# Binder mutations at the surface of a HEPN domain protein

The binder covers a patch of helix and adjoining loop on a HEPN domain-containing protein from Anaerolineae. Threonines, a proline and a valine form the middle of the patch, with glutamates to one side. All structures and binding effects described here come from computation, not from measurement.

Target sequence: MSEAKTDEVRAWLNKSHHDLEAAEWLLARPKPLTTAAGFHAQQAAEKALKAYLTWQEQPFGKTHSLVALVGQCMHFEQEFATLRQAATTLTPYAVASRYPGDLPELSEEEAREAVALARQVWDFVLSRFPTSLDLP

Starting 66-residue minibinder: MTPAEYEELLERLTPDERAVVAQRVRNHGGDDIFDIHAEFVRRYPQVPPGAMAYLLRKLFRAAARQ

Here is the predicted structure of the unmutated complex.
Amino acid sequence: MSEAKTDEVRAWLNKSHHDLEAAEWLLARPKPLTTAAGFHAQQAAEKALKAYLTWQEQPFGKTHSLVALVGQCMHFEQEFATLRQAATTLTPYAVASRYPGDLPELSEEEAREAVALARQVWDFVLSRFPTSLDLP
Amino acid sequence: MTPAEYEELLERLTPDERAVVAQRVRNHGGDDIFDIHAEFVRRYPQVPPGAMAYLLRKLFRAAARQ
């Protein structure tokens, strides 16, 4: 209803979409940047879930946990439970961004999986908004 | 550092200690990964922070299959 709330939802989704595109490009390189792809995949999923909670006017507090965010979304729509495995898999990839150079690179298989899971989260979240919202 | 080198560093954990980490991951309850990592870096200082992060990555991926 509020135009300001709708603008905030779009801002979260735009940031999420940029992270997803970044993850896909980093993975598509001739020599993939696997750890960076995994980080952006995790960020894309986090921001998409926050967009949904913003739409529902549900505070998500201080938590950045994907599993906690999925749990909050489930209070509105139980079908978010289908994202639980993606959320669990993506969870540790945020740590890689905290200590650059101190962690082993993700394998190409791990990065490919992370990007696919982020796309799954994005597509699912996008499908939950009314088409009248004119989303990216 | 390679995955094999990280596995070598992780041998500094006893099987019981490794099981503690695995159980915590299974029971993470949506807790912040940074808090879980800090907890184990503090508890098991014999393992460098990077090796612990590597172990947590593997354990969370395995937990997702449950």

Each step mutates the best design so far, called the reference, and is compared with it. Mutations always refer to the binder.

## Helices 3 and 4 of the binder

In step 1, A64R is predicted to make a poorer binder than the starting reference. Ala64, in helix 4, rests against the target's Thr88 and Thr89. Arginine keeps Thr89 and adds a backbone hydrogen bond with Gln85 and a salt bridge to Glu113, but gives up Thr88. The close fit of a small residue may be worth more than these polar contacts.

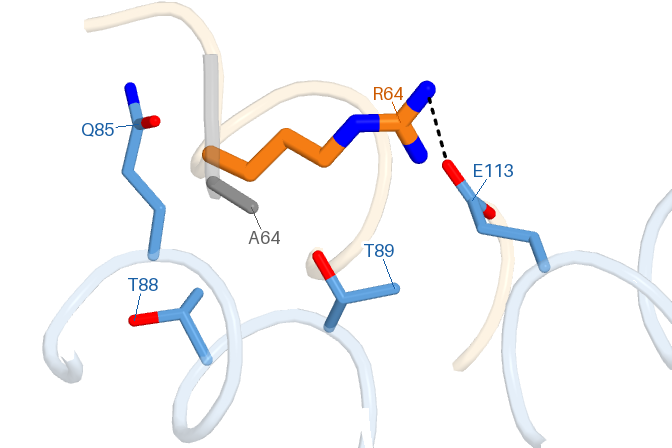
A64R is shown near the target's Gln85, Thr88, Thr89 and Glu113, with the old side chain gray, the new one orange and target residues blue. Dashes in these pictures mark polar contacts in a single prediction; the discussion ignores those that don't recur across predictions.

In the I33M variant of step 2, predicted recognition of the target is poorer than in the reference. Both side chains reach from helix 3 to the target's Thr91, Pro92 and Val95, so the contacts do not explain the loss. Methionine's greater flexibility may make it costlier to hold in place.

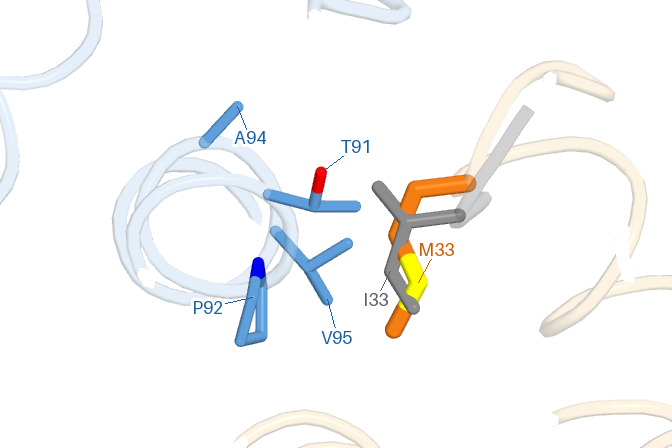
I33M is shown with the target's Thr91, Pro92, Ala94 and Val95.

It would seem that F34Q/R57M, in step 3, lowers predicted affinity. In helix 3, glutamine trades the ring's packing against the target's Ala94, Val95 and Arg98 for a hydrogen bond to the Ala94 backbone. In helix 4, Met57 still meets the target's Pro92 and Tyr93 and now lies against Leu103 and Pro104, but it loses Leu106 and arginine's hydrogen bond to the Pro104 backbone. Either mutation could be responsible.

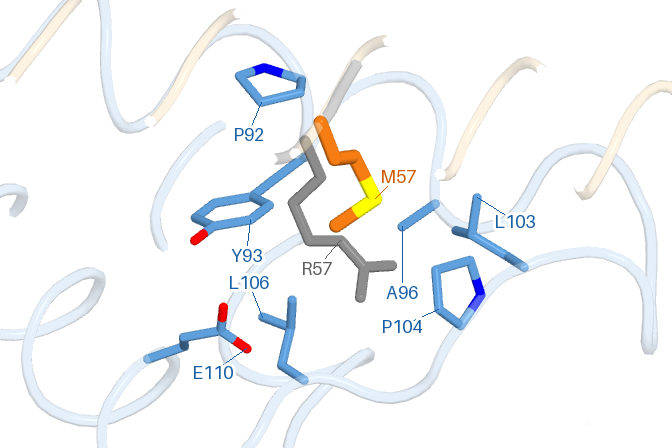
R57M is shown with the target's Pro92, Tyr93, Pro104 and Leu106.

Against the reference, A53G/R61E in step 4 is predicted to bind far more weakly. The variant has no reliable bound arrangement. In the reference, Ala53 only grazes the target's Val95 and Leu103, while Arg61 forms salt bridges with Glu109 and Glu113. Reversing that charge probably causes repulsion, and glycine may also loosen helix 4.

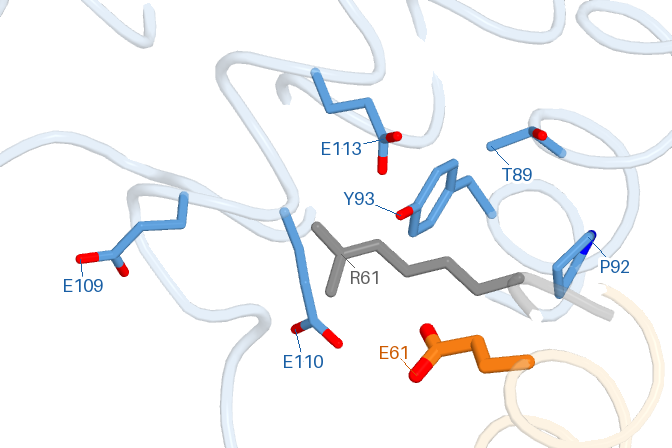
R61E is shown with the target's Glu109, Glu110 and Glu113.

## Around the target's Val95 and Pro104

In the Y6F/F34H variant of step 5, modelled recognition improves, and this design becomes the reference. In helix 1, Phe6 loses tyrosine's hydrogen bond to the backbone of the target's Asp102, but keeps Pro104 and adds Leu103. His34 gives up the target's Val95 and Arg98, and both touches Ala94 and hydrogen-bonds to its backbone. A smaller, polar ring may suit this exposed backbone, although the step does not separate the mutations.

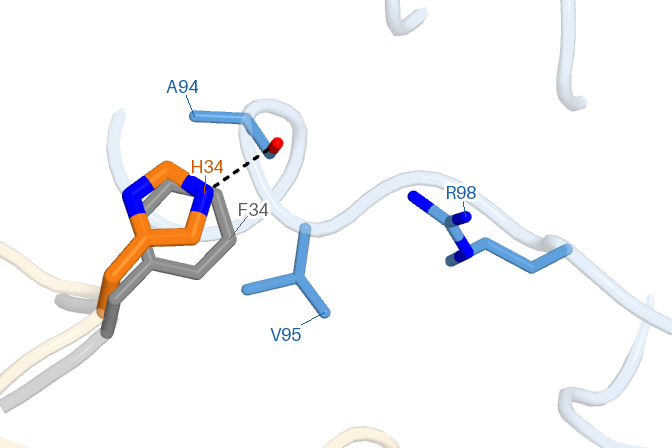
F34H is shown with the target's Ala94, Val95 and Arg98.

Step 6, D32F/Y54N, appears to leave predicted affinity much lower, and the binder cannot be placed with confidence. In the reference, the loop residue Asp32 skims the target's His64 and Ser65, and Tyr54 in helix 4 lies against Pro104. Aromatic rings pack well on proline, so asparagine may be a poor substitute, but phenylalanine could also disturb the binder's loop.

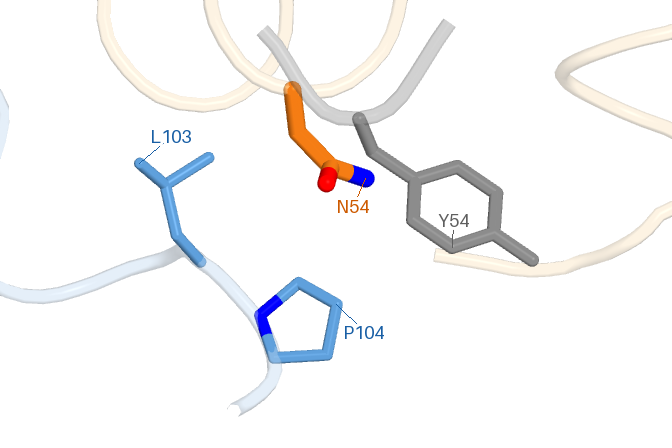
Y54N is shown with the target's Leu103 and Pro104.

In step 7, A53L is predicted to make a better binder, and it is carried forward. Where alanine scarcely reaches the target, leucine packs against Val95 and Pro104, apparently filling a nonpolar gap. The binder's His34 also gains contact with Val95. These gains seem to outweigh the loss of Phe6's contact with the target's Leu103 and of a salt bridge from the binder's Arg65 to Glu113.

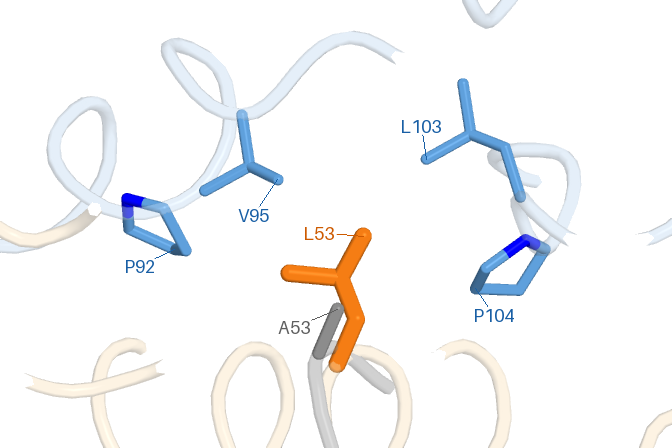
A53L is shown with the target's Pro92, Val95, Leu103 and Pro104.

## The threonine patch and the face of helix 3

When A64R is made in the new reference in step 8, predicted recognition is far poorer. Alanine's packing on the target's Thr88 and Thr89 gives way to a model with no dependable binding position. Arginine is thus disfavored in both backgrounds, which suggests limited room here.

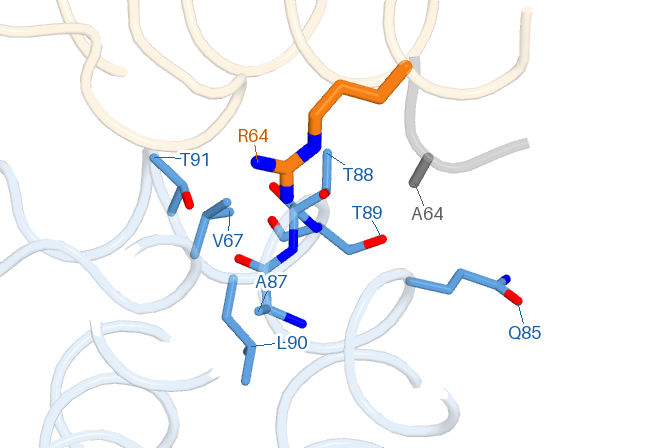
The A64R variant is laid onto the earlier design's pose, near the target's Gln85, Thr88 and Thr89.

It would seem that H37Y/F60N, in step 9, greatly lowers predicted affinity. No convincing complex emerges. In the reference, His37 in helix 3 only brushes the target's Val95, whereas Phe60 in helix 4 covers Thr91 and Pro92. Losing that nonpolar cover is a plausible cause, though the bulkier Tyr37 may contribute.

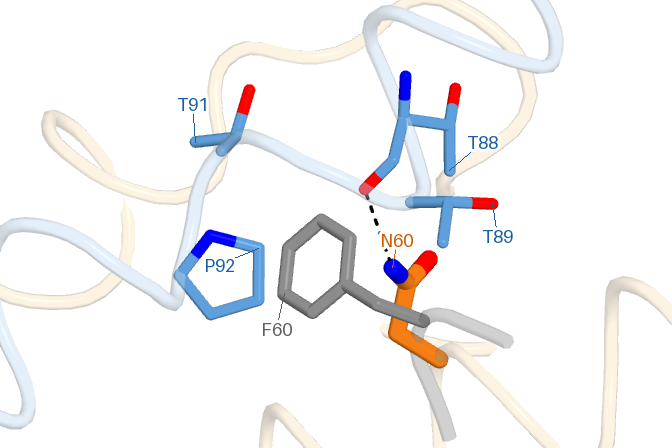
F60N is shown with the target's Thr88, Thr89, Thr91 and Pro92.

Against the reference, H34F in step 10 is predicted to make a much poorer binder. The restored phenylalanine keeps the target's Ala94 and Val95 and adds His64 and Arg98, but cannot hydrogen-bond to the Ala94 backbone. The binder's Phe60 also loses the target's Thr91, while Arg57 gains packing on Pro104. This single mutation shows that histidine is preferred in this background, perhaps for its polarity or because the larger ring shifts the binder.

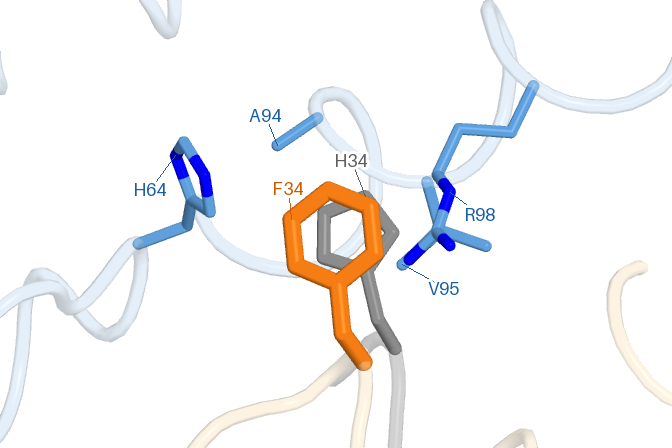
H34F is shown with the target's His64, Ala94, Val95 and Arg98.

In the M1R/H37I variant of step 11, predicted recognition improves, making it the new reference. At the binder's N-terminus, methionine has no lasting contact, whereas Arg1 lies against the target's Asp102. The charges are complementary, although no salt bridge appears. Ile37 loses histidine's faint contact with the target's Val95, and neither mutation can be credited alone. His34 also loses its hydrogen bond to Ala94, so that bond appears dispensable.

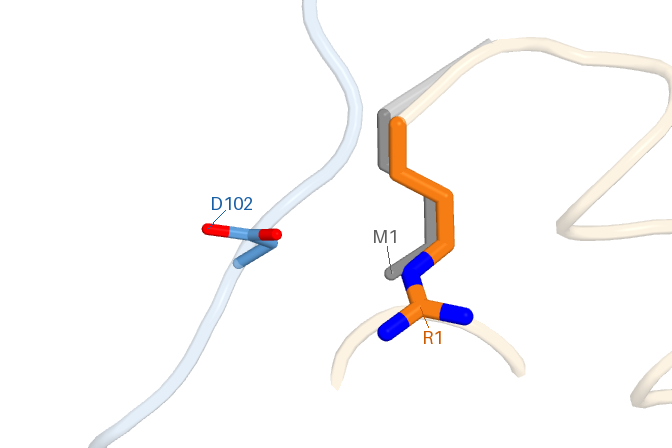
M1R is shown with the target's Asp102.

Step 12, I37H/A63L, seems to leave predicted affinity about where it was, and the reference is kept. His37 again grazes the target's Val95, and the binder's His34 regains its Ala94 hydrogen bond and touches His64. In helix 4, Leu63 packs on the target's Thr88, which alanine hardly reaches, but the binder's Phe60 loses that same threonine. One contact may simply replace another.

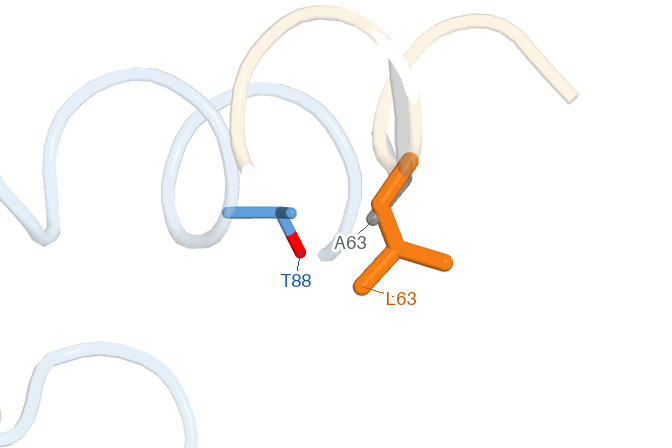
A63L is shown with the target's Thr88.

In step 13, D31Y/A64S is predicted to weaken binding. Loop position 31 has only marginal contact with the target's Ser65 as either residue. Ser64 keeps alanine's packing on the target's Gln85, Thr88 and Thr89 and adds a hydrogen bond to Thr89. Elsewhere, the binder's His34, Val41 and Arg61 gain contacts with Ala94, Tyr99 and Glu109 respectively, while Phe60 loses Thr88. The contacts do not readily explain the decline.

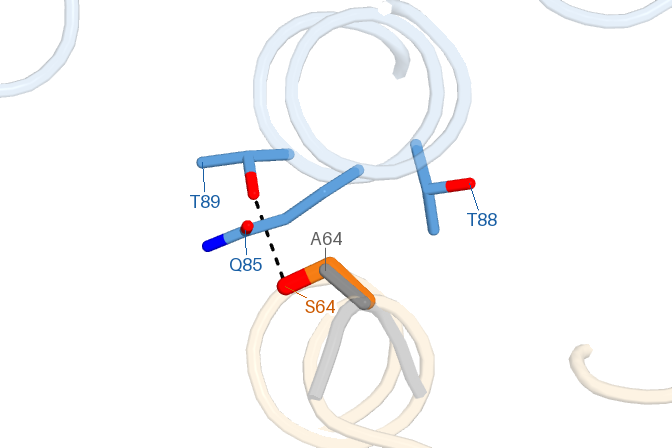
A64S is shown with the target's Gln85, Thr88 and Thr89.

## Helix 4 over the nonpolar center

In the L53F variant of step 14, modelled recognition is poorer than in the reference. The ring keeps the target's Val95 but exchanges Pro104 for Pro92 and Leu103. The binder's Arg57 gains a hydrogen bond to the target's Glu105 backbone and a salt bridge with Glu110, without offsetting the loss. Phenylalanine may have the wrong shape for the space that leucine fills.

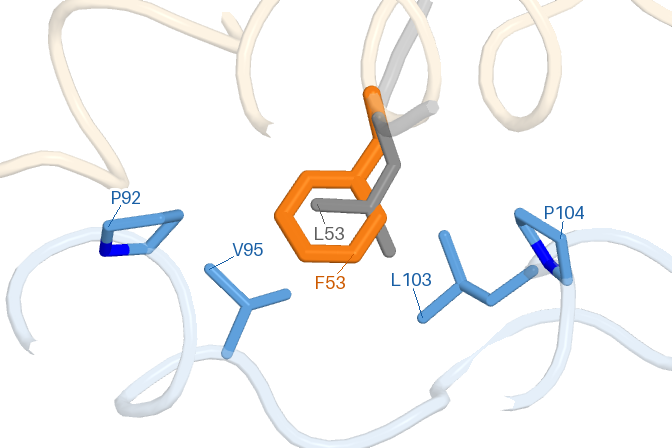
L53F is shown with the target's Pro92, Val95, Leu103 and Pro104.

It would seem that F60D, in step 15, leaves predicted affinity far lower. Phenylalanine spans the target's Thr88, Thr91 and Pro92, and with aspartate the binder has no well-defined placement. A short, charged side chain probably cannot cover this surface and would be costly to bury against it.

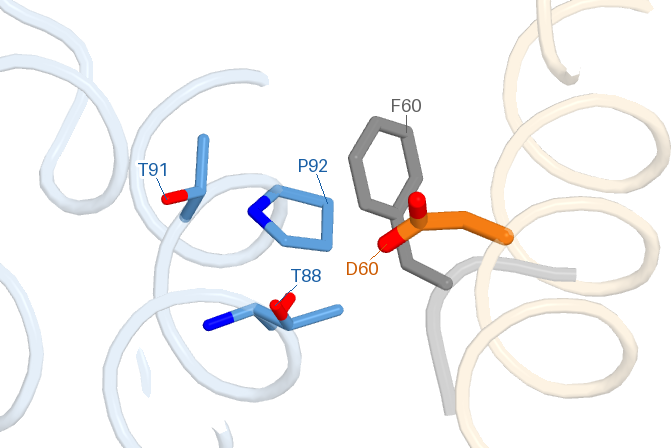
F60D is shown with the target's Thr88, Thr91 and Pro92.

Against the reference, L53A in step 16 is predicted to make a poorer binder. Alanine loses the target's Val95 and Pro104 and only skims Leu103. The binder's Ile37 now reaches Val95, while Phe60 loses Thr88. The reversal agrees with step 7 and supports the idea that leucine fills a gap.

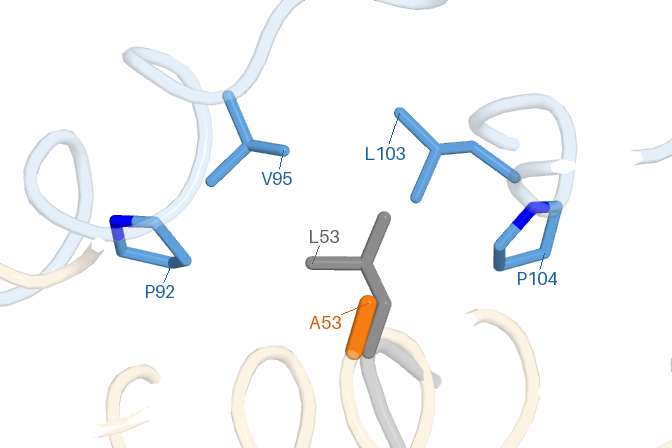
L53A is shown with the target's Pro92, Val95, Leu103 and Pro104.

In the V41D/F60S variant of step 17, predicted recognition is far poorer. Position 41, in helix 3, makes no stable target contact as either residue. Ser60 keeps only Pro92 of the target surface that phenylalanine covers, and the binder's Arg57 and Ala64 lose Pro92 and Thr89 respectively. This suggests that Phe60 helps seat its neighbors, although Asp41 could also unsettle the binder.

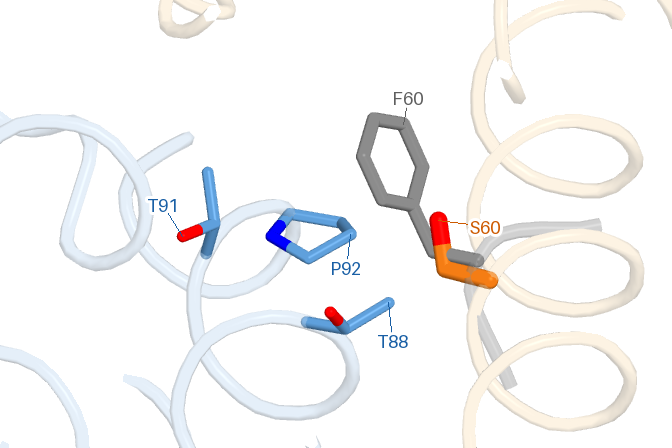
F60S is shown with the target's Thr88, Thr91 and Pro92.

Step 18, I37L/P49V, appears to leave predicted affinity essentially unchanged, so the reference stays. Neither original residue has steady contact with the target. Leu37 now packs on the target's Val95, and Val49, in helix 4, brushes Leu103. These additions seem too peripheral to matter much.

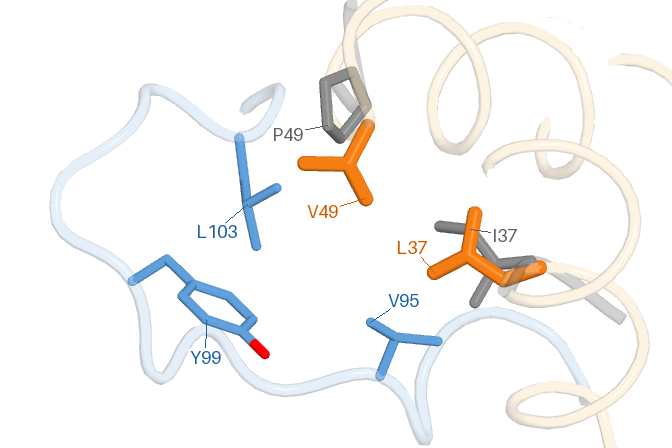
P49V and I37L are shown with the target's Val95, Tyr99 and Leu103.

In step 19, D31N/L53N is predicted to make a much poorer binder. Asn31, like aspartate, just grazes the target's Ser65. Asn53 meets the target's Leu103 in place of Val95 and Pro104. The binder's Ile37 and Arg57 pick up packing on Val95 and Pro104 respectively, but Arg61 loses its salt bridge to Glu110. A polar amide in a nonpolar site is the likelier cause, though it is not tested alone.

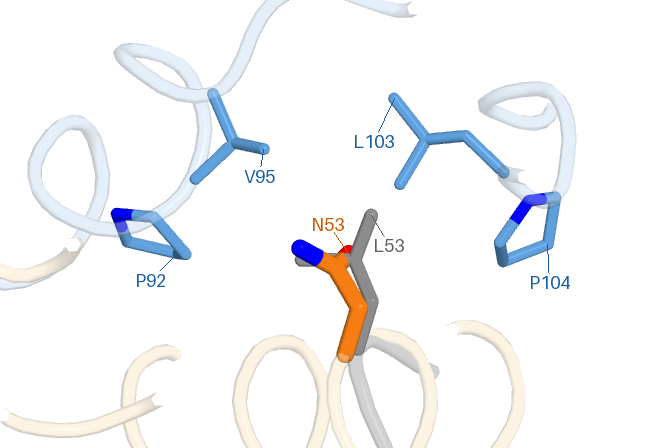
L53N is shown with the target's Pro92, Val95, Leu103 and Pro104.

## The best design and the target's preferences

The best design is that of step 11, which carries M1R/Y6F/F34H/H37I/A53L. It is predicted to bind far better than the starting design, with a confidently modelled interface.

Its sequence: RTPAEFEELLERLTPDERAVVAQRVRNHGGDDIHDIIAEFVRRYPQVPPGAMLYLLRKLFRAAARQ

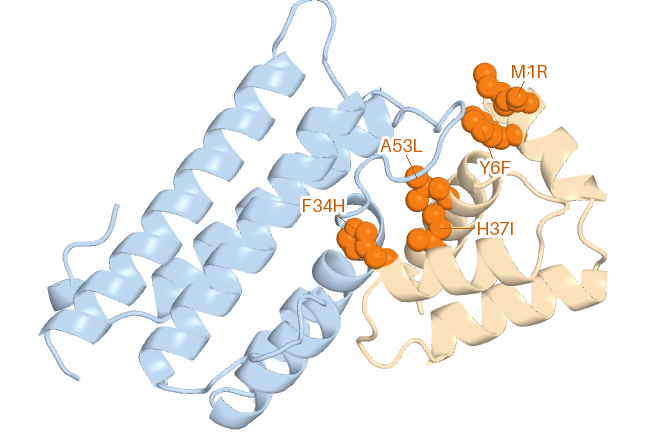
The whole complex is shown with the target pale blue, the binder pale orange and side chains that differ from the start as orange spheres.

The predictions favor well-fitted nonpolar side chains over the center of the patch. The binder's Phe60 covers the target's Thr88, Thr91 and Pro92, and every variant with a small polar or charged residue there fares much worse. Leucine at binder position 53 suits the target's Val95 and Pro104 better than alanine or phenylalanine. Isoleucine is preferred to methionine at 33, histidine to phenylalanine at 34, and alanine to arginine at 64.

Evidence from paired mutations is less certain. It favors keeping the binder's Tyr54 against the target's Pro104, Arg57 along Pro92, Tyr93 and the Pro104 backbone, and Arg61 facing the glutamates. The binder's Arg1 and Phe6 accompany predicted gains, and position 37 appears fairly tolerant.

The predictions argue against an acidic residue opposite the target's glutamates, polar groups on its nonpolar center, and excess bulk at binder positions 34, 53 and 64. Extra contacts alone are no guide, since several variants gain hydrogen bonds or salt bridges and are still predicted to bind less well.